Student: The target is an oxidoreductase molybdopterin-binding domain-containing protein from an unclassified Ammoniphilus, possibly just one domain of it.

Target sequence: MDWKLCITDPSQEKRIISLEDMERWKDASVPVEDVVPGKQAEAVYLKKIFEELNIPMKNFTQAKVEAEDGFSQQVDRENLETSFLVYKQKGELLTKGFPARLYVPSAPDCLNVKSVVLIELN

Starting nanobody: QVQLVESGGGLVQAGGSLRLSCAASGFTISTYDAYWYRQAPGKEREWVAAISWSGGITRYADSVKGRFTISRDNAKNTVYLQMNSLKPEDTAVYYCNVRNDGFDLDDLDYWGQGTQVTVSA

This is the structural model for those sequences.
Amino acid sequence: MDWKLCITDPSQEKRIISLEDMERWKDASVPVEDVVPGKQAEAVYLKKIFEELNIPMKNFTQAKVEAEDGFSQQVDRENLETSFLVYKQKGELLTKGFPARLYVPSAPDCLNVKSVVLIELN
Amino acid sequence: QVQLVESGGGLVQAGGSLRLSCAASGFTISTYDAYWYRQAPGKEREWVAAISWSGGITRYADSVKGRFTISRDNAKNTVYLQMNSLKPEDTAVYYCNVRNDGFDLDDLDYWGQGTQVTVSA
């Protein structure tokens, strides 16, 4: 299956994120060692994705992050500031949680979403 | 042996209530997020409700919001689904699922065998 992630902006326009986009946007400063120490995880901040898509965070109050199996989580804008997607481990795409896993460090009790396929901004 | 066992299903008339239980044995559920899924005949399994390991966060599919309540009792090693105002479209086999939030190769998914819920008109 090809790697992709769909983002629906506040105007309901769909945006497609490719693996090439993630490779351009990955950020070594993302604190992946808090969740997968020693595993060489690669990640992208959600706010970096919003910036590259020209979606100002002030234009929405929350994100609905949806998994392949229909599970979804609501994440308030404030918690999105430090949220990130992990999409690779040790140079390989994920086998579990493909295409990406959401982590929300500012809300440690938050249900993390595996196999993220859709993010809806509201 | 690790096991999840659902109970509390049955036949109920529309508008009625049921409480499902999911009892874990062979491991401690307190560090696992818990989920209820359901599968109607001829349909794919769909997510219904979720609760974080601490119980502090709950989430529901739109089709059940306001009618179903997920809860957990970590001292009893059990997860519950209170189902109120049941509709015929809620008819399905209900499955309990627990997941650690581990990353990748250490993910543990445990599933129960399911319990049948049948809601008659």

How does the nanobody sit?

Tutor: Every structure and binding change here is a computational prediction, not an observation. Numbering runs sequentially along each chain, with no antibody scheme.

The binder's Y35, W47 and A50 gather around target F71, while its Y37 and R99 engage target D69. CDR2 meets the target's D109–L111 loop and its strand at Q73 and Q74. In CDR3, F103 rests against target V36, Q89, R101 and Y103, and D107 pairs with target R101 and K114.

Student: What does G102T/F103I do? Binder G102 only brushes target R101, while F103 fills that patch around target V36.

Tutor: The ranking is essentially unchanged. I103 has no lasting contact and T102 grazes target V35. New contacts, including a salt bridge from binder D101 to target R101, may offset losing the ring.

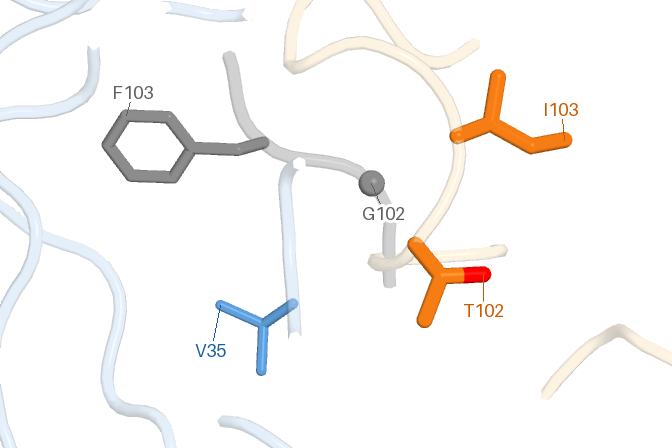
G102T/F103I near target V35, with the old binder overlaid on the new pose, old side chains gray, new ones orange and target residues blue. The close-ups each come from a single predicted structure, whose polar contacts are dashed; the text counts only contacts that most of the models share.

Student: What about R99Q, at the salt bridge to target D69?

Tutor: The predicted effect is neutral. Q99 hydrogen-bonds to target K114, and binder W47 and D101 gain hydrogen bonds to target D69 and N112. The salt bridge seems replaceable.

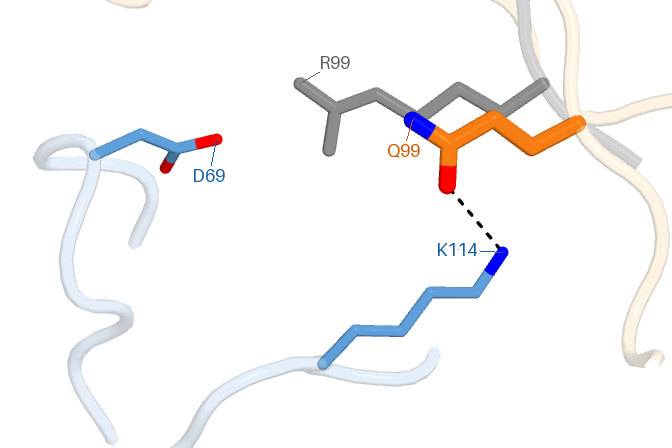
R99Q with target D69 and K114.

Student: Binder S52 hydrogen-bonds to target D109 and nestles against it and L111. How does S52F fare?

Tutor: It ranks far lower, and the model cannot place the binder reliably. Phenylalanine lacks the hydroxyl and probably crowds the target loop.

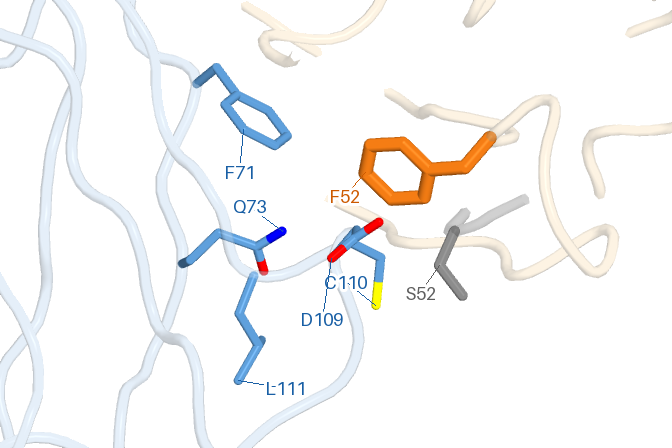
S52F with target F71, Q73, D109, C110 and L111.

Student: And Y35M/S52M, changing that serine along with the tyrosine against target F71?

Tutor: The predicted effect is negative. Both methionines lie against target F71, but position 52 lets go of target D109 and L111, and binder D33 loses L111 too. That loosened hold on the loop may be the cost.

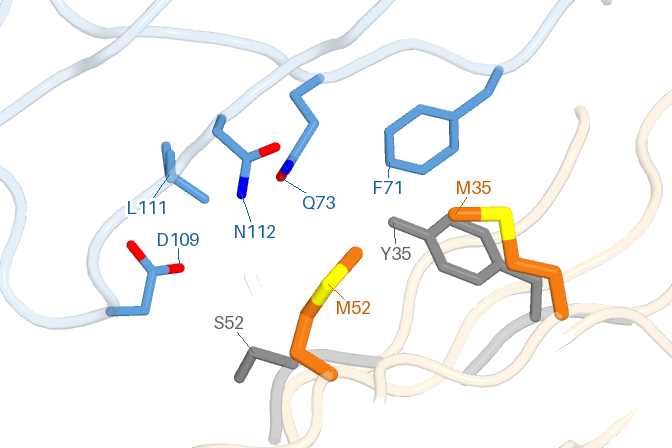
Y35M/S52M with target F71, D109 and L111.

Student: In D33I/D101Y/D107N, the first aspartate leans on target L111 and the second skims target C110 and N112. The third holds target K96 and salt-bridges to R101 and K114.

Tutor: This design ranks far lower, with no dependable pose. Three negative charges go at once, and this result cannot tell us which swap matters.

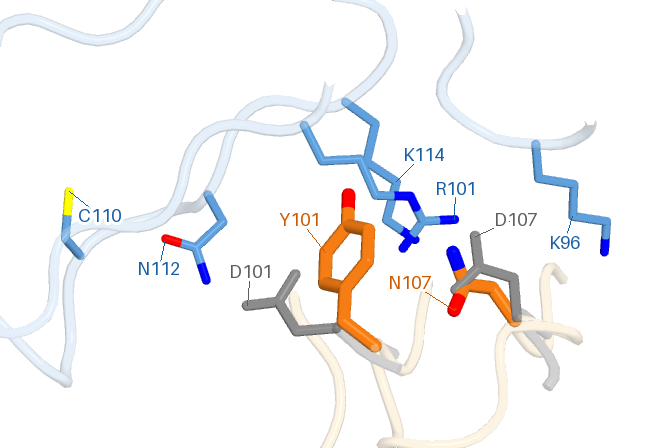
D101Y/D107N, overlaid on the parent's pose, with target K96, R101, C110, N112 and K114.

Student: How about S54M/R59K? Binder S54 hydrogen-bonds to target D109, and R59 to target Q73 and the Q74 backbone.

Tutor: It ranks lower, and its placement is uncertain. Lysine keeps the charge but may not bridge two partners as arginine does, though the methionine could also be responsible.

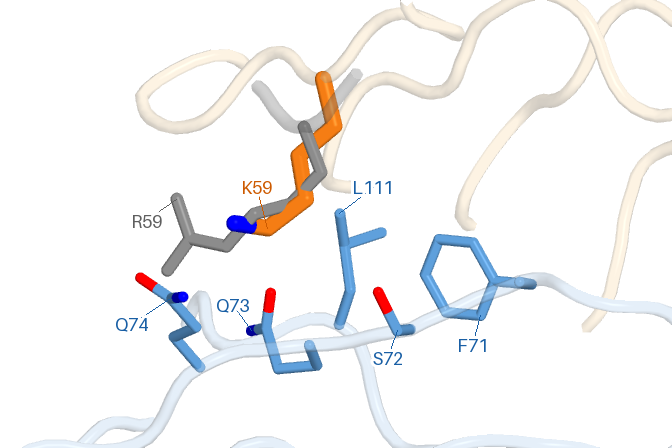
R59K with target S72, Q73 and Q74.

Student: S52L/R59G/D104N changes the serine at target D109, the arginine at target Q73, and an aspartate that just reaches target R101.

Tutor: The predicted effect is negative, with no trustworthy pose to inspect. Removing hydrogen-bonding side chains from both ends of CDR2's contact is a plausible cause.

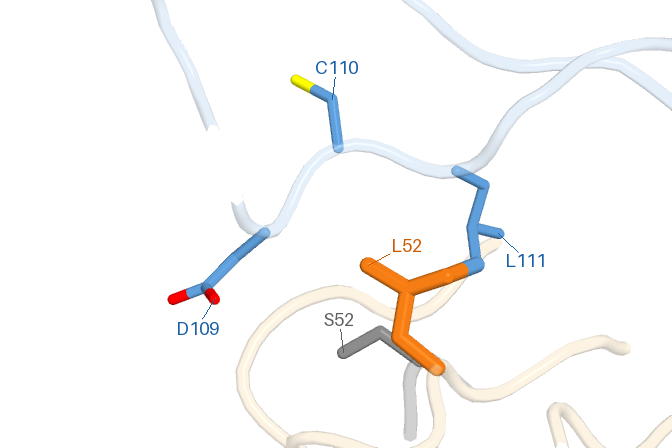
S52L with target D109, C110 and L111.

Student: What of S52I/D104E/D107I? That is the same serine and lightly touching aspartate, plus the aspartate paired with target R101 and K114.

Tutor: It ranks lower, again without a settled pose. Every bulky replacement of S52 so far appears in a lower-ranked design, suggesting a tight, polar site. Isoleucine at 107 also cannot hydrogen-bond through its side chain.

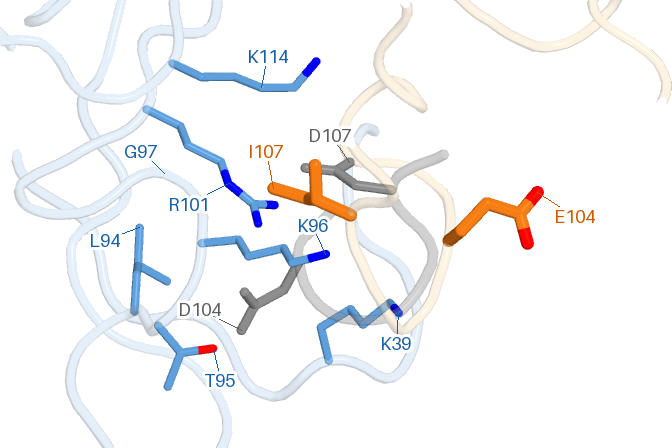
D104E/D107I with target K39, K96, R101 and K114.

Student: What happens with S54K, where the serine hydrogen-bonds to target D109?

Tutor: The predicted effect is positive, and this becomes the parent sequence. K54 lies against target D109 and hydrogen-bonds to it through the binder backbone, while binder A50 gains contact with target L111. A positive charge probably suits the acidic neighbor, although no salt bridge appears.

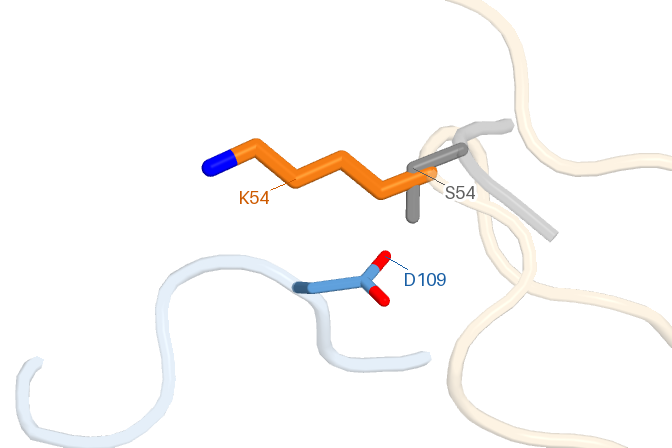
S54K with target D109.

Student: Binder I57 rests on target L111. How does I57L compare?

Tutor: It ranks lower than the new parent. L57 keeps target L111 and adds C110, so the contacts do not explain the drop.

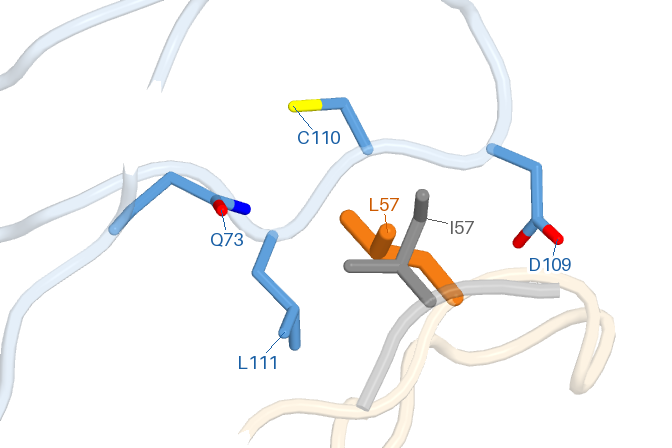
I57L with target Q73, D109, C110 and L111.

Student: And G56D/I57Y/L105E? Binder G56 makes a backbone hydrogen bond to target D109, I57 sits on target L111, and L105 grazes target K39 and Q89.

Tutor: The predicted effect is negative. Y57 gains a hydrogen bond to target Q73, and E105 only skims target K39. D56 loses steady contact, and binder S52 loses its bond to target D109. Placing an acid beside that aspartate may push the loops apart.

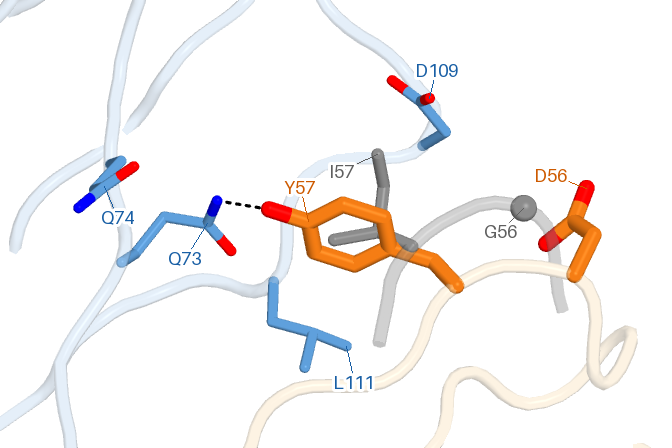
G56D/I57Y with target Q73, Q74, D109 and L111.

Student: What does D33I do alone, at the contact with target L111?

Tutor: It ranks far lower, and no reliable pose emerges. Isoleucine might seem a natural partner for leucine, but the aspartate's shape or polarity apparently matters in a way its contact does not reveal. This swap could account for the earlier D33I/D101Y/D107N result.

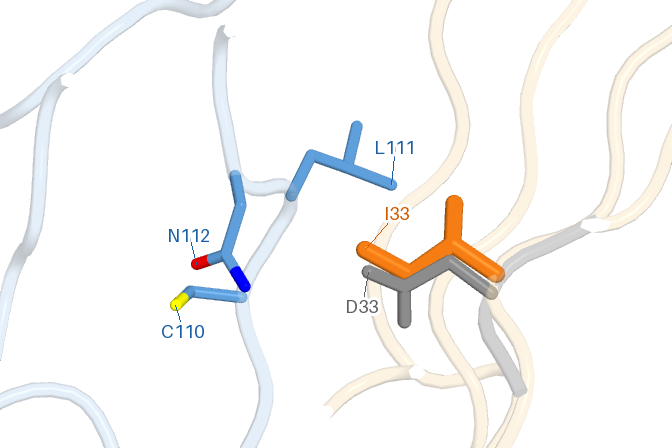
D33I with target C110, L111 and N112.

Student: In I51D/R59I/D104L, binder I51 and D104 lightly touch target L111 and K39, respectively, while R59 bonds to target Q73 and Q74.

Tutor: This one ranks lower. I59 still touches target Q73 but makes neither hydrogen bond, D51 has no stable contact, and L104 brushes target V35 and R101. Binder S52 and K54 also lose their bonds to target D109, so CDR2 probably sits less well overall.

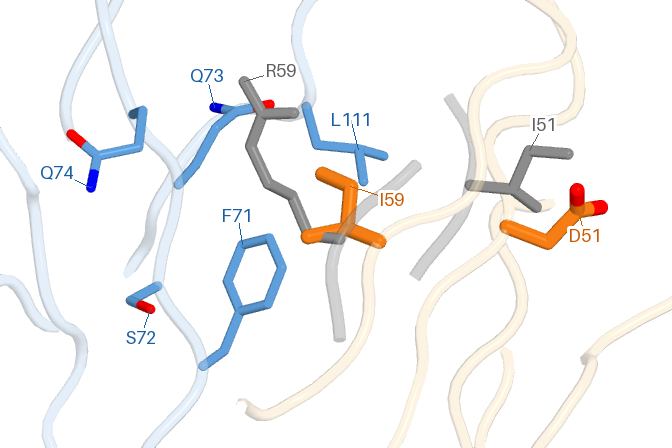
I51D/R59I with target F71, Q73, Q74 and L111.

Student: How about I57E/D101N/L105V? Binder I57 contacts target L111, D101 skims target N112, and L105 skims target K39 and Q89.

Tutor: The predicted effect is about nil, so the parent stays. E57 hydrogen-bonds to target Q73 and the L111 backbone, N101 bonds to the target's C110 backbone, and V105 settles among target V36, Q89, L94 and R101. Why these gains bring no benefit is unclear.

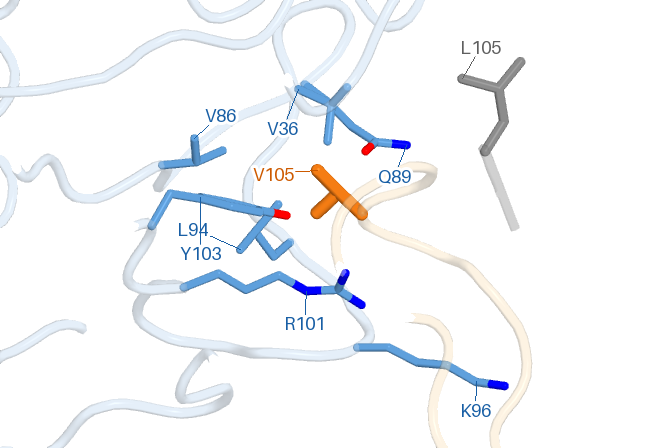
L105V, with the old binder overlaid on the new pose, among target V36, Q89, L94 and R101.

Student: Y35S/D104H/L105F alters the tyrosine on target F71 and two residues that glance off target K39.

Tutor: It ranks far lower and cannot be positioned with confidence. Serine probably leaves a gap beside target F71, though the new CDR3 rings may contribute.

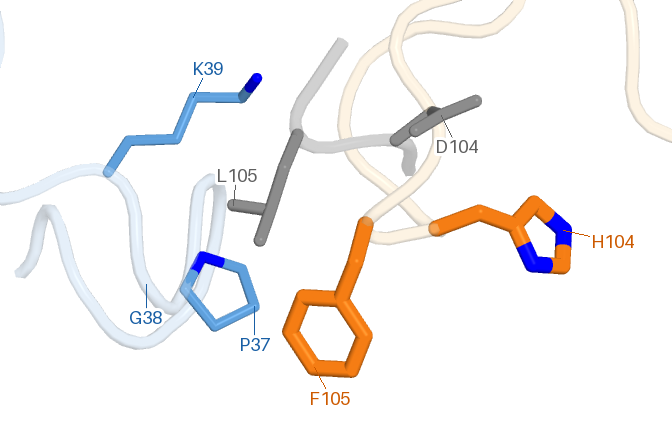
D104H/L105F, overlaid on the parent's pose, with target P37, G38 and K39.

Student: What about Y35F/I57E, at the contacts with target F71 and L111?

Tutor: It ranks higher and becomes the parent sequence, keeping K54. F35 stays against target F71. E57 still lies on target L111 while hydrogen-bonding to its backbone and to Q73. Binder D106 gains a salt bridge to target K39, although CDR2 loses hydrogen bonds to target D109. Glutamate seems to suit this partly polar spot, but it also appeared in a neutral design, so neither swap earns sole credit.

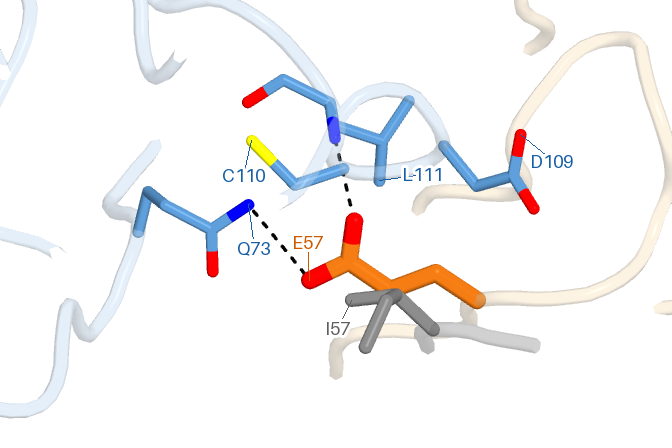
I57E with target Q73, D109, C110 and L111.

Student: And F103W/L105E/D107N? Binder F103 now contacts target V36, K39, V86, Q89 and R101, and L105 brushes target T95 and K96. D107 holds the target's K96, R101 and K114.

Tutor: The predicted effect is positive, and all three swaps join the parent sequence. W103 spreads across target V36, P37, V86, Q89, L94, R101 and Y103, with hydrogen bonds to target Y103 and the V35 backbone. N107 gives up the salt bridges but keeps target K96 and hydrogen-bonds to K114. E105 has no persistent contact, and binder S52 bonds to target D109 again. The larger ring is an appealing explanation, but it is not tested alone.

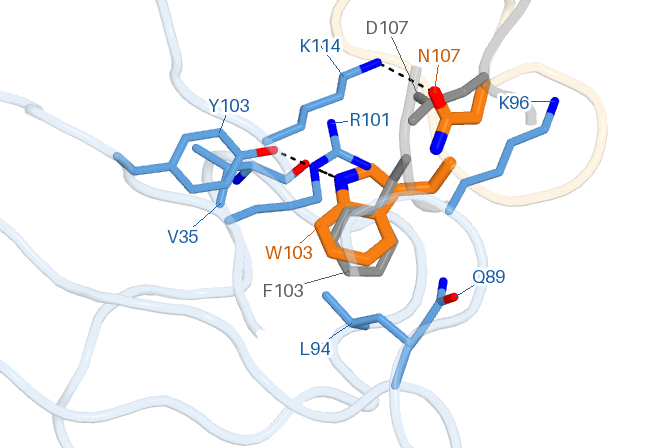
F103W/D107N with target V35, Q89, L94, K96, R101, Y103 and K114.

Student: What does F35L do to the contact with target F71?

Tutor: It ranks about level, so F35 stays. Leucine also rests on target F71, suggesting that nonpolar bulk suffices without a ring.

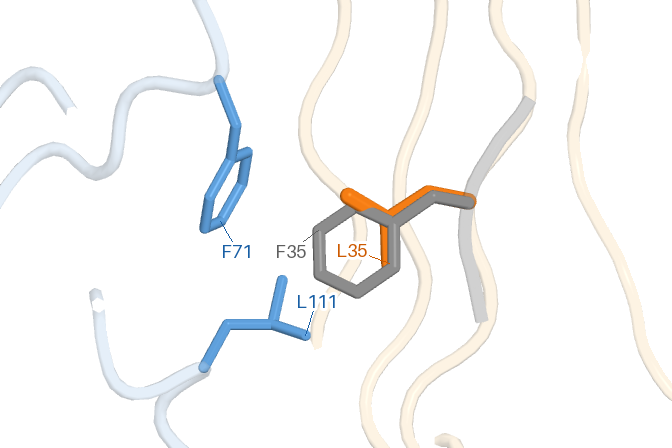
F35L with target F71 and L111.

Student: Which design is best overall?

Tutor: The one carrying Y35F/S54K/I57E/F103W/L105E/D107N. It ranks far higher than the start, and its interface is predicted with confidence.

Its sequence: QVQLVESGGGLVQAGGSLRLSCAASGFTISTYDAFWYRQAPGKEREWVAAISWKGGETRYADSVKGRFTISRDNAKNTVYLQMNSLKPEDTAVYYCNVRNDGWDEDNLDYWGQGTQVTVSA

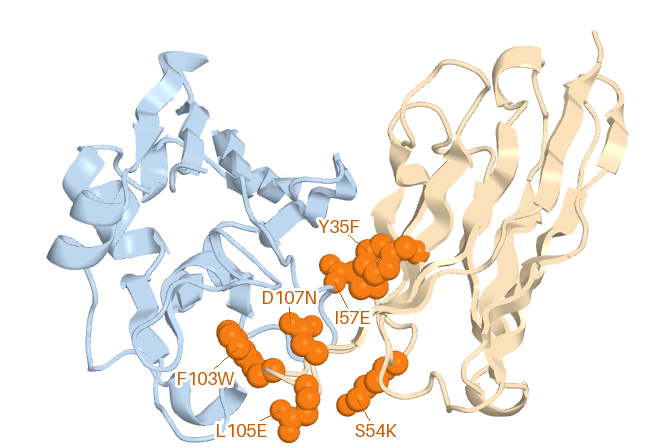
The whole final complex, with the target pale blue, the binder pale orange and side chains that differ from the start as orange spheres.

Student: So what does this target want from a binder?

Tutor: Around the target's D109–L111 loop, the predictions favor aspartate at binder position 33, a small serine at 52 and lysine at 54. The best design also keeps G56, with E57 and R59 hydrogen-bonding toward target Q73, though those preferences come from combined swaps.

Target F71 is best met by a sizeable nonpolar side chain at binder 35, phenylalanine or leucine, alongside W47 and A50. The patch around target V36, Q89 and Y103 accommodates tryptophan at binder 103. Near target K96 and K114, binder 107 appears to need hydrogen bonding more than charge, and the salt bridge from binder R99 is dispensable.

The predictions argue most clearly against isoleucine at binder 33, bulk at 52 and leucine at 57. Less certainly, they disfavor an acid at 56, a tiny side chain at 35 and replacing R59.